The surface covered by this nanobody is a stretch of β-strands and neighboring loops on a bacterial WYL domain-containing protein. It mixes aliphatic and aromatic side chains with several arginines and a glutamate. All structures and outcomes here come from computational evaluation of the interface, and none was measured in the lab.

Target sequence: MDRDIRRAIANKRLIELLYESKRRVAEPHDYGIQKGAAKLLVYQVGGESSSRIPGWKHLDVAKIERLVVLDQAFRGSRGAAHRHHKSWDVLFARVE

Starting nanobody: EVQLVESGGGLVQAGGSLRLSCVASGILDDFTYLAWYRQPPGNERDWVATILGGATYYADSVKGRFTVSRDNAKNTLYLQMNSLEPEDTATYYCWDFDAEIWGQGTLVTVSS

In silico complex, binder last:
């Protein structure tokens, strides 16, 4: 899973995954450690969620099941430092 | 500024078909991706379909019945809806992921 997340971010690919039993399609933006846990910041563009979509979702990597890197690309960073105002203890990858 | 205008909604009997249009004031290209969402009466907005380049994605509830497409020359996104069911009754919205804007919506009512 770690390599796939890094590759999807580096290559600006959409991902499909199961999270809390819900299928999601999203742009992977930031991947790293927050307060001792691996987190993934995504912009969800499809699938299901307990909150609004489209929108920013902050996923616990430990809860991600069946992550697939899709062939479809996205433009990259949304120029949105203010949309990414999360403090990262360790940043492994961030989309450009 | 980008503007989205949905049209093509109306009253239709179950089993029928409708084609929705979303006209964009901006230029559609291979990196511009758009989606259809719907809001059933008294419910939250649900994702319906996304188009990005040549790829399409559908919610399970509409897969096989709905087809999203685009015509870049006309700056238009389409949603072809077949085999409509009463549960498809909703206001349908177009969303531009790059501009982060919604259209005003078009109402679809499916009667039994």
């Amino acid at each position: 899973m770690d390599r796939d997340i890094r590759r999807a971010i580096a290559n600006k690919r959409l991902i499909e995954l199961l999270y809390e039993s819900k299928r999601r399609v999203a742009e992977p933006h930031d991947y790293g450690i927050q307060k001792g846990a691996a987190k993934l910041l995504v912009y969800q563009v499809g699938g299901e969620s307990s909150s609004r979509i489209p929108g920013w979702k902050h996923l616990d990597v430990a809860k991600i099941e069946r992550l697939v890197v899709l062939d479809q690309a996205f433009r990259g960073s949304r120029g949105a430092a203010h949309r990414h105002h999360k403090s990262w203890d360790v940043l492994f990858a961030r989309v450009e | 500024e980008v503007q989205l205008v949905e049209s093509g909604g109306g009253l239709v009997q179950a089993g029928g078909s409708l084609r929705l249009s979303c006209v964009a004031s901006g230029i559609l290209d291979d990196f511009t991706y758009l989606a259809w969402y719907r809001q059933p009466p008294g419910n939250e907005r649900d994702w319906v379909a996304t188009i990005l380049g040549g790829a399409t994605y559908y919610a399970d509830s509409v897969k096989g019945r709905f087809t999203v497409s685009r015509d870049n020359a006309k700056n238009t996104l389409y949603l072809q809806m077949n085999s409509l069911e009463p549960e498809d009754t909703a206001t349908y919205y177009c969303w531009d992921f790059d501009a982060e804007i919604w259209g005003q919506g078009t109402l679809v009512t499916v009667s039994s």

Residues are numbered sequentially along each chain, with no antibody numbering scheme. Each trial mutates the running best and is compared with it. At first that is the starting nanobody, which the modelling cannot place reliably on the target.

## Trial 1: p.Glu100Asp

In the binder's CDR3, p.Glu100Asp is computed to be unfavorable. Aspartate keeps the negative charge on a shorter side chain. The binding mode is uncertain both before and after, so no particular contact can be blamed, and Glu100 stays.

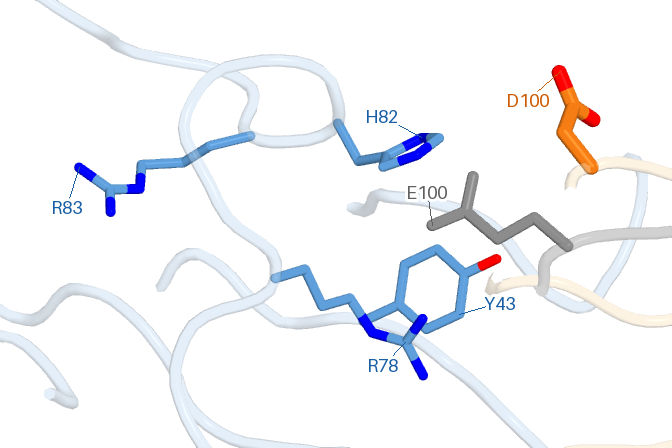
Close-up of p.Glu100Asp with target Tyr43, Arg78, His82 and Arg83, showing the old side chain in gray, the new one in orange and target residues in blue. Here and below, any dashes link polar atoms that lie close in one sampled model; the text goes by what most predictions agree on, which may be fewer bonds.

## Trial 2: p.Tyr57Lys

With p.Tyr57Lys in CDR2, predicted affinity decreases. An aromatic ring gives way to a flexible, positively charged chain, but neither version settles into a dependable position, so contacts offer no explanation. The mutation is dropped.

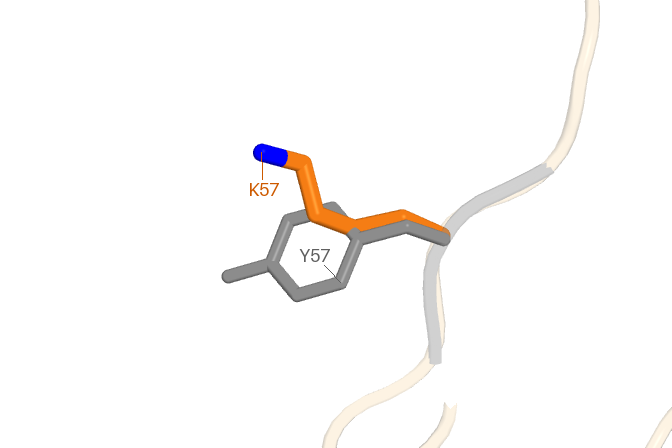
Close-up of p.Tyr57Lys, with the old binder laid onto the new pose and no target residue near enough to draw.

## Trial 3: p.Phe97Arg

The CDR3 mutation p.Phe97Arg is predicted to weaken binding. It trades a hydrophobic ring for a positive charge. The placement remains too uncertain to say what either side chain meets, and the starting nanobody is still the running best.

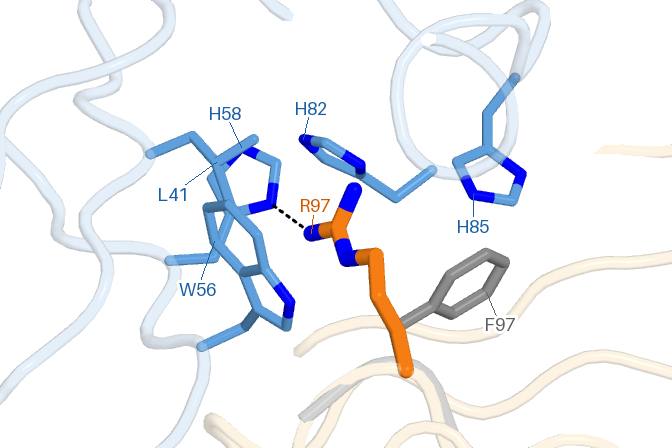
Close-up of p.Phe97Arg with target Leu41, Trp56, His58, His82 and His85, the old binder laid onto the new pose.

## Trial 4: p.Leu28Ser

On introducing p.Leu28Ser in CDR1, the modelled interface improves greatly. The nanobody now has a defined position on the target, yet Ser28 makes no consistent contact with it. The effect is presumably indirect: a small polar residue may let CDR1 adopt a more suitable shape. This variant becomes the running best.

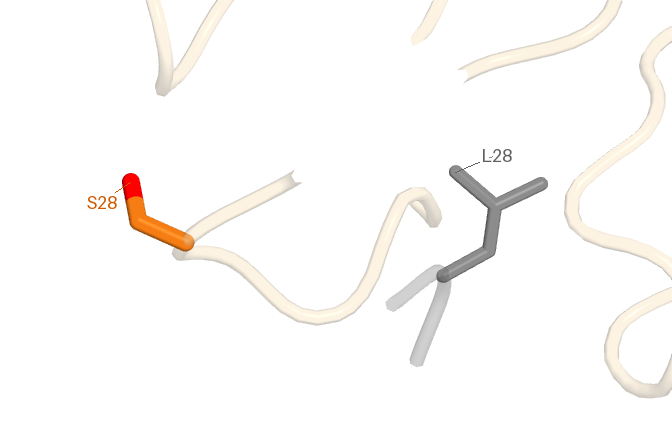
Close-up of p.Leu28Ser, with the old binder laid onto the new pose and no target residue near enough to draw.

## Trial 5: p.Tyr57Leu

The CDR2 mutation p.Tyr57Leu is predicted to boost binding substantially. Tyr57 rests against target Leu70, whereas Leu57 only grazes the hydrophobic group of Leu14, Val25 and Leu70. Elsewhere, the binder's framework Trp47 gains contact with target Arg23. Since leucine itself touches so lightly, the benefit may come from removing bulk and letting the surrounding surface sit better. Leu57 is carried forward.

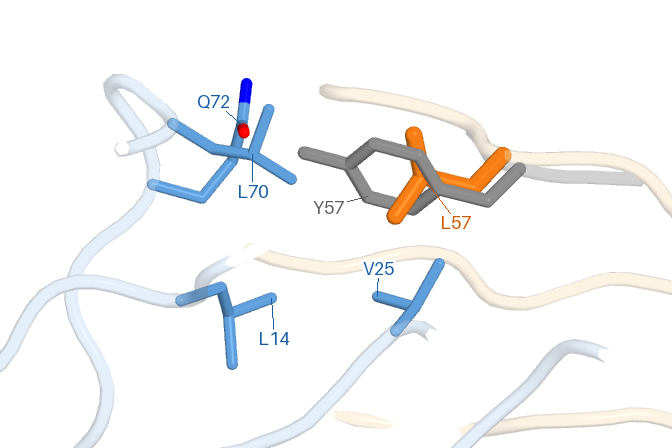
Close-up of p.Tyr57Leu with target Leu14, Val25, Leu70 and Gln72.

## Trial 6: p.Phe97Ile

Predicted affinity decreases sharply with p.Phe97Ile in CDR3. Phe97 lies against target Tyr43, Val45 and Pro54, and its backbone hydrogen-bonds to Arg78. Isoleucine keeps that bond and the Val45 contact but loses Tyr43 and Pro54. Binder Trp47 also leaves target Arg23, although binder Leu52 picks up Ala73. Hydrophobicity alone seems insufficient here, probably because it takes a broad ring to span the patch. Phe97 stays.

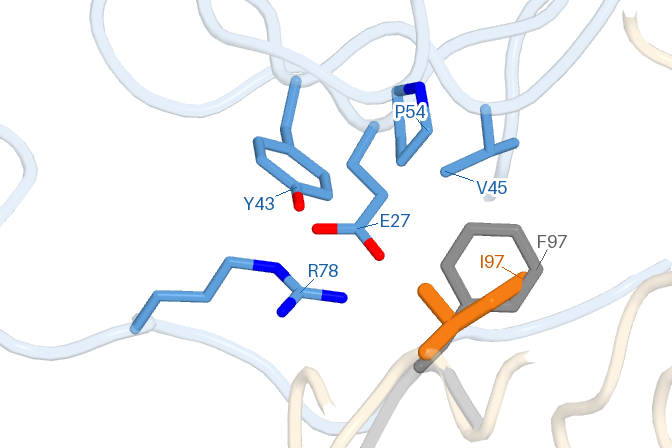
Close-up of p.Phe97Ile with target Glu27, Tyr43, Val45, Pro54 and Arg78.

## Trial 7: p.Asp98Tyr

With p.Asp98Tyr in CDR3, predicted affinity is essentially unchanged. Asp98 both lies against target Arg75 and forms a salt bridge with it. Tyrosine gives up the charge pairing but remains against the arginine, and binder Leu57 settles onto target Leu70. Aromatic rings are good partners for arginine, so the gains and losses may simply cancel. The running best keeps Asp98.

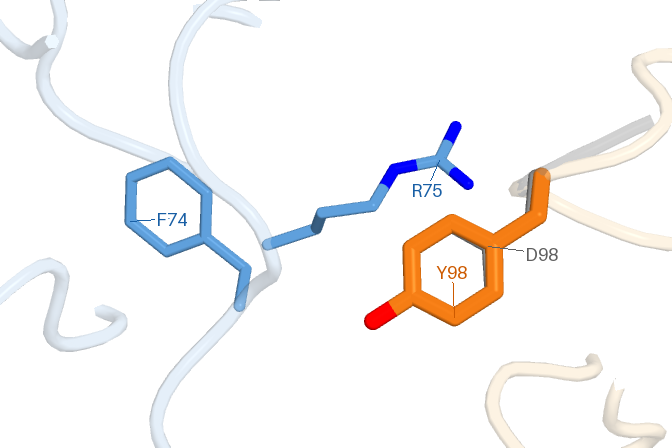
Close-up of p.Asp98Tyr with target Phe74 and Arg75.

## Trial 8: p.Tyr58Ser

The CDR2 mutation p.Tyr58Ser is computed to be about neutral. Residue 58 hydrogen-bonds to target Arg23 through its backbone, which serine does just as tyrosine does. Binder Leu57 again gains contact with target Leu70. The ring appears to contribute little, but removing it brings no clear advantage, so Tyr58 remains.

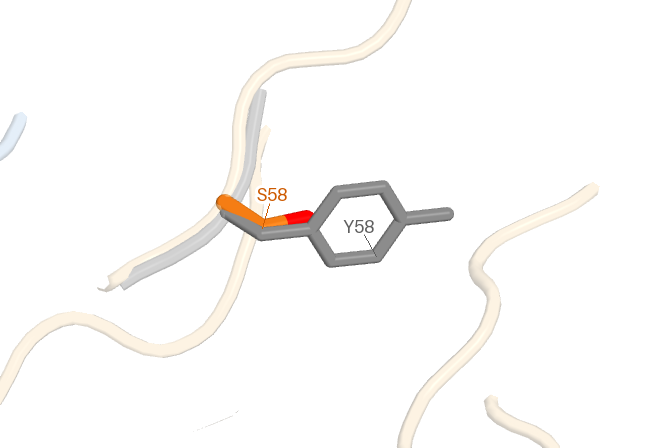
Close-up of p.Tyr58Ser, with no target residue near enough to draw.

## Trial 9: p.Asp98Gly

When CDR3 carries p.Asp98Gly, the modelled interface deteriorates. The salt bridge to target Arg75 disappears, leaving only a faint contact, and binder Trp47 loses its hold on target Arg23. Tyrosine gives up the same salt bridge at no net cost, so what matters is probably having a side chain that engages Arg75, whether by charge or by surface. Glycine offers neither and is not kept.

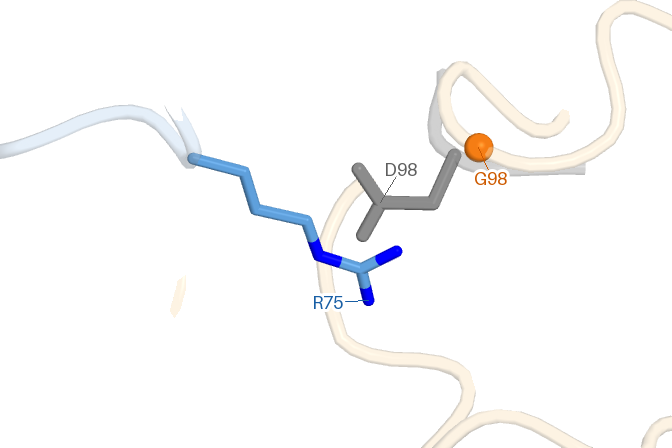
Close-up of p.Asp98Gly with target Arg75.

## Trial 10: p.Ala55Ser/p.Asp98Tyr

Together, p.Ala55Ser/p.Asp98Tyr, in CDR2 and CDR3, are predicted to strengthen binding. Ala55 simply rests against target Gln72, while the hydroxyl-bearing Ser55 hydrogen-bonds to it. Tyr98 lies along target Arg75 and replaces the salt bridge with a hydrogen bond to that residue's backbone. Binder Leu52 gains target Ala73 and Phe74, and binder Leu57 gains Leu70.

Because p.Asp98Tyr alone is neutral on the same background, the gain seems to need Ser55, either by itself or in cooperation with the tyrosine. Both mutations enter the running best.

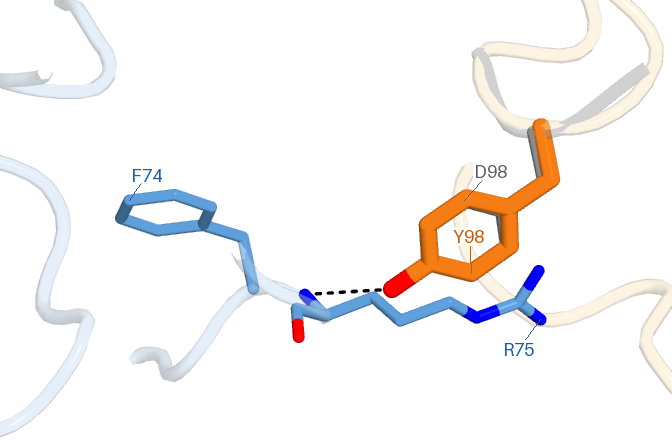
Close-up of p.Asp98Tyr in the double mutant, with target Phe74 and Arg75.

## Trial 11: p.Trp95Leu

At the base of CDR3, p.Trp95Leu is predicted to diminish binding. Both side chains contact target Pro54, but with leucine the backbone hydrogen bond from binder Phe97 to target Arg78 is lost. The large indole may therefore help hold the loop in position as well as touching the proline. Trp95 is retained.

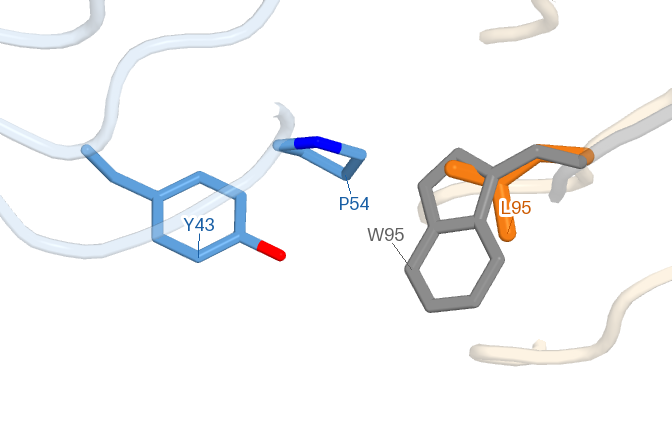
Close-up of p.Trp95Leu with target Tyr43 and Pro54.

## Trial 12: p.Tyr33Val/p.Glu100Tyr

The pair p.Tyr33Val/p.Glu100Tyr, in CDR1 and CDR3, is computed to be strongly unfavorable. In the running best, Tyr33 lies against target Glu27 and hydrogen-bonds to it, while Glu100 forms a salt bridge with target Arg78. Valine has no hydroxyl and tyrosine has no negative charge, and the variant can no longer be placed reliably. This trial cannot divide the loss between the mutations, and neither is kept.

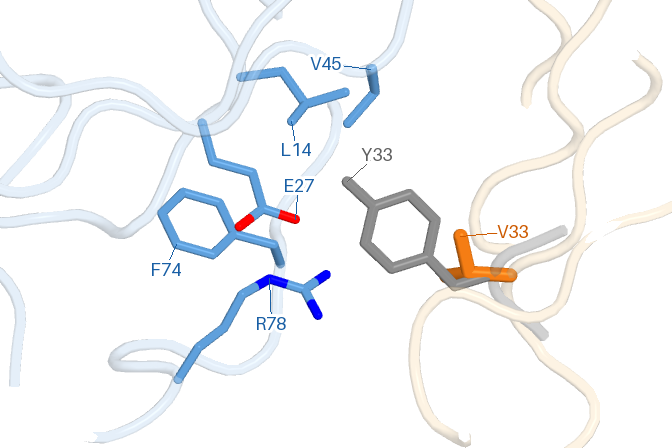
Close-up of p.Tyr33Val with target Leu14, Glu27, Val45, Phe74 and Arg78, the variant laid onto the earlier design's pose.

## Trial 13: p.Asp30Gln

The modelled interface holds about level with p.Asp30Gln in CDR1. Asp30 forms a salt bridge with target Arg75, whereas glutamine makes no lasting contact. That charge pair seems dispensable, perhaps because it competes with water or because binder Tyr98 already engages the arginine. The running best continues with Asp30.

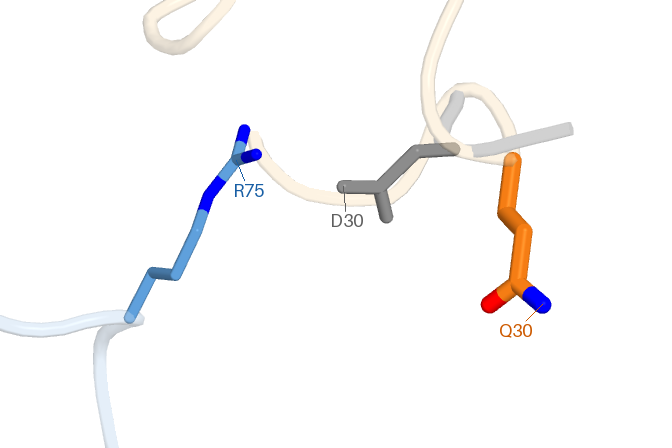
Close-up of p.Asp30Gln with target Arg75.

## Trial 14: p.Ser55Ala/p.Ala99Asn

For p.Ser55Ala/p.Ala99Asn, in CDR2 and CDR3, predicted affinity decreases. Residue 55 goes from hydrogen-bonding with target Gln72 to merely resting on it. Binder Leu52 loses target Ala73 and Phe74, and binder Tyr98 loses its bond to the Arg75 backbone. Residue 99 has no regular target contact in either form.

This undoes much of what appears in trial 10, which fits a role for Ser55 in seating the binder on this target loop, although an indirect effect of Asn99 cannot be excluded. Both mutations are discarded.

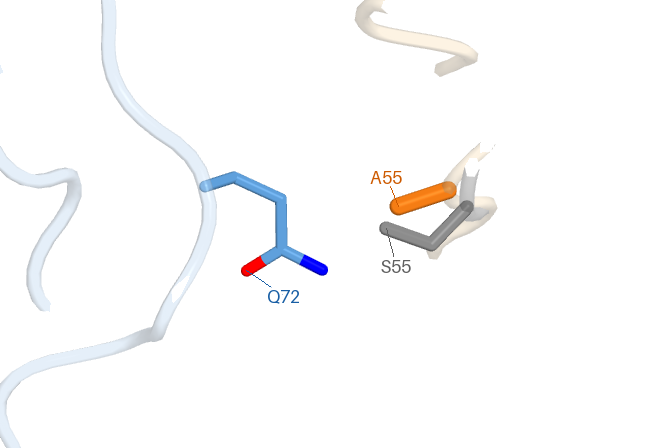
Close-up of p.Ser55Ala with target Gln72.

## Trial 15: p.Leu57Phe

With p.Leu57Phe in CDR2, the modelled interface deteriorates markedly. Phenylalanine keeps leucine's contacts with target Leu70 and Gln72 and adds Leu14, and binder Ser55 presses closer against Gln72. However, binder Trp47 loses target Arg23, and binder Leu52 loses Ala73 and Phe74. As with tyrosine here, a ring appears to make local contact at the expense of the wider fit. Leu57 stays.

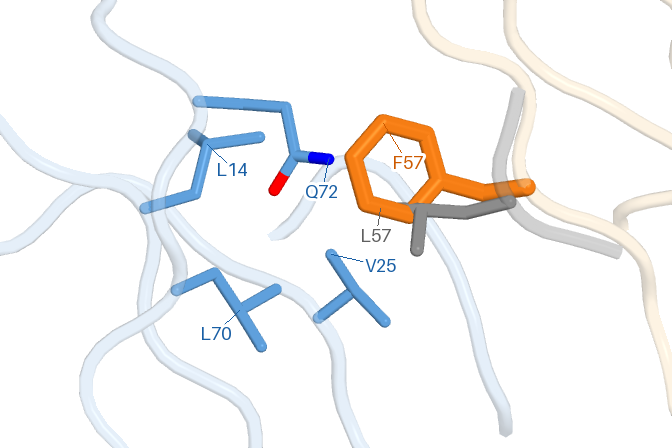
Close-up of p.Leu57Phe with target Leu14, Val25, Leu70 and Gln72.

## Trial 16: p.Tyr33Arg

The CDR1 mutation p.Tyr33Arg is predicted to weaken binding severely. Arginine might look like a natural partner for target Glu27, but it makes no stable contact, so tyrosine's hydrogen bond and packing go unreplaced.

The whole binder shifts. Its Trp47 moves from target Arg23 to Ile53, its Leu57 meets Arg23, and its Leu52 trades Leu14 for a backbone hydrogen bond to Gln72. The salt bridge from binder Asp30 to target Arg75 also breaks. The site seems to need tyrosine's rigid shape and hydroxyl more than an opposite charge, and Tyr33 is kept.

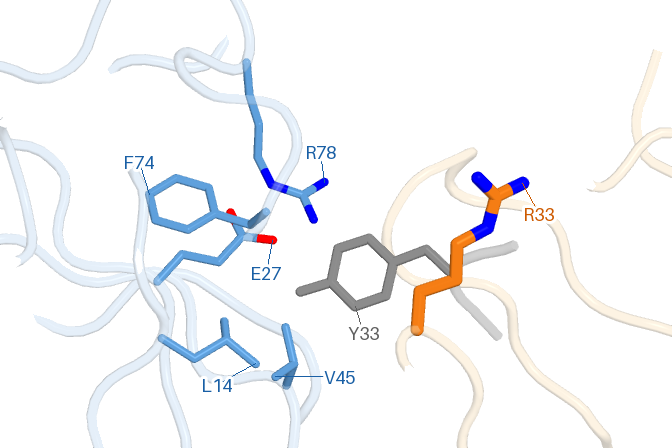
Close-up of p.Tyr33Arg with target Leu14, Glu27, Val45, Phe74 and Arg78.

## What the target wants from a binder

The best design overall comes from trial 10 and carries p.Leu28Ser/p.Ala55Ser/p.Tyr57Leu/p.Asp98Tyr. Its interface is modelled with confidence, and its predicted affinity is far above that of the start.

Final nanobody: EVQLVESGGGLVQAGGSLRLSCVASGISDDFTYLAWYRQPPGNERDWVATILGGSTLYADSVKGRFTVSRDNAKNTLYLQMNSLEPEDTATYYCWDFYAEIWGQGTLVTVSS

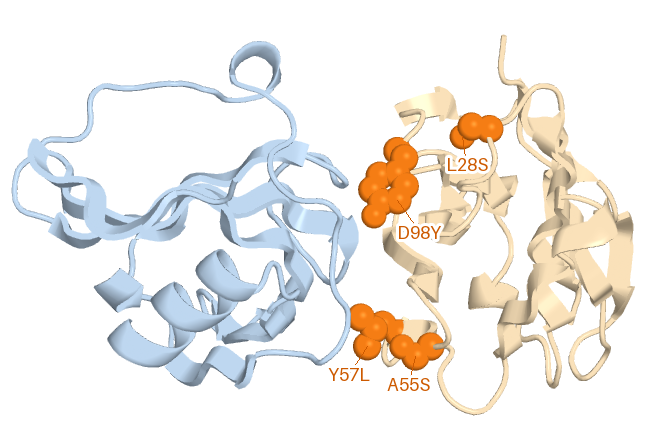
The whole final complex, with the target in pale blue, the binder in pale orange and the side chains that differ from the start as orange spheres.

The predictions favor aromatic residues over the target's Tyr43, Val45 and Pro54 patch, where binder Phe97 and Trp95 both outperform aliphatic replacements, and a tyrosine at binder position 33 facing target Glu27. The binder's framework contributes too, although these positions are untested: Tyr37 and Trp102 contact target Pro54, Trp47 lies against Arg23, and Asp60 forms a salt bridge with Arg23.

Along the target loop from Leu70 to Arg78, the predictions favor a moderately sized aliphatic residue at binder position 57 and, probably, a small hydrogen-bonding one at 55, with Leu52 seated against target Ala73 and Phe74. Position 98 needs a side chain that engages target Arg75, either aspartate or tyrosine. Binder Glu100 pairs with target Arg78, though the value of that salt bridge is not isolated. Away from direct contact, serine is preferred to leucine at position 28, while positions 30 and 58 tolerate the substitutions tried.

The changes to avoid, on these predictions, are a ring at binder position 57, glycine at 98, loss of the aromatic at 33, 95 or 97, and adding a positive charge on the assumption that it will find target Glu27.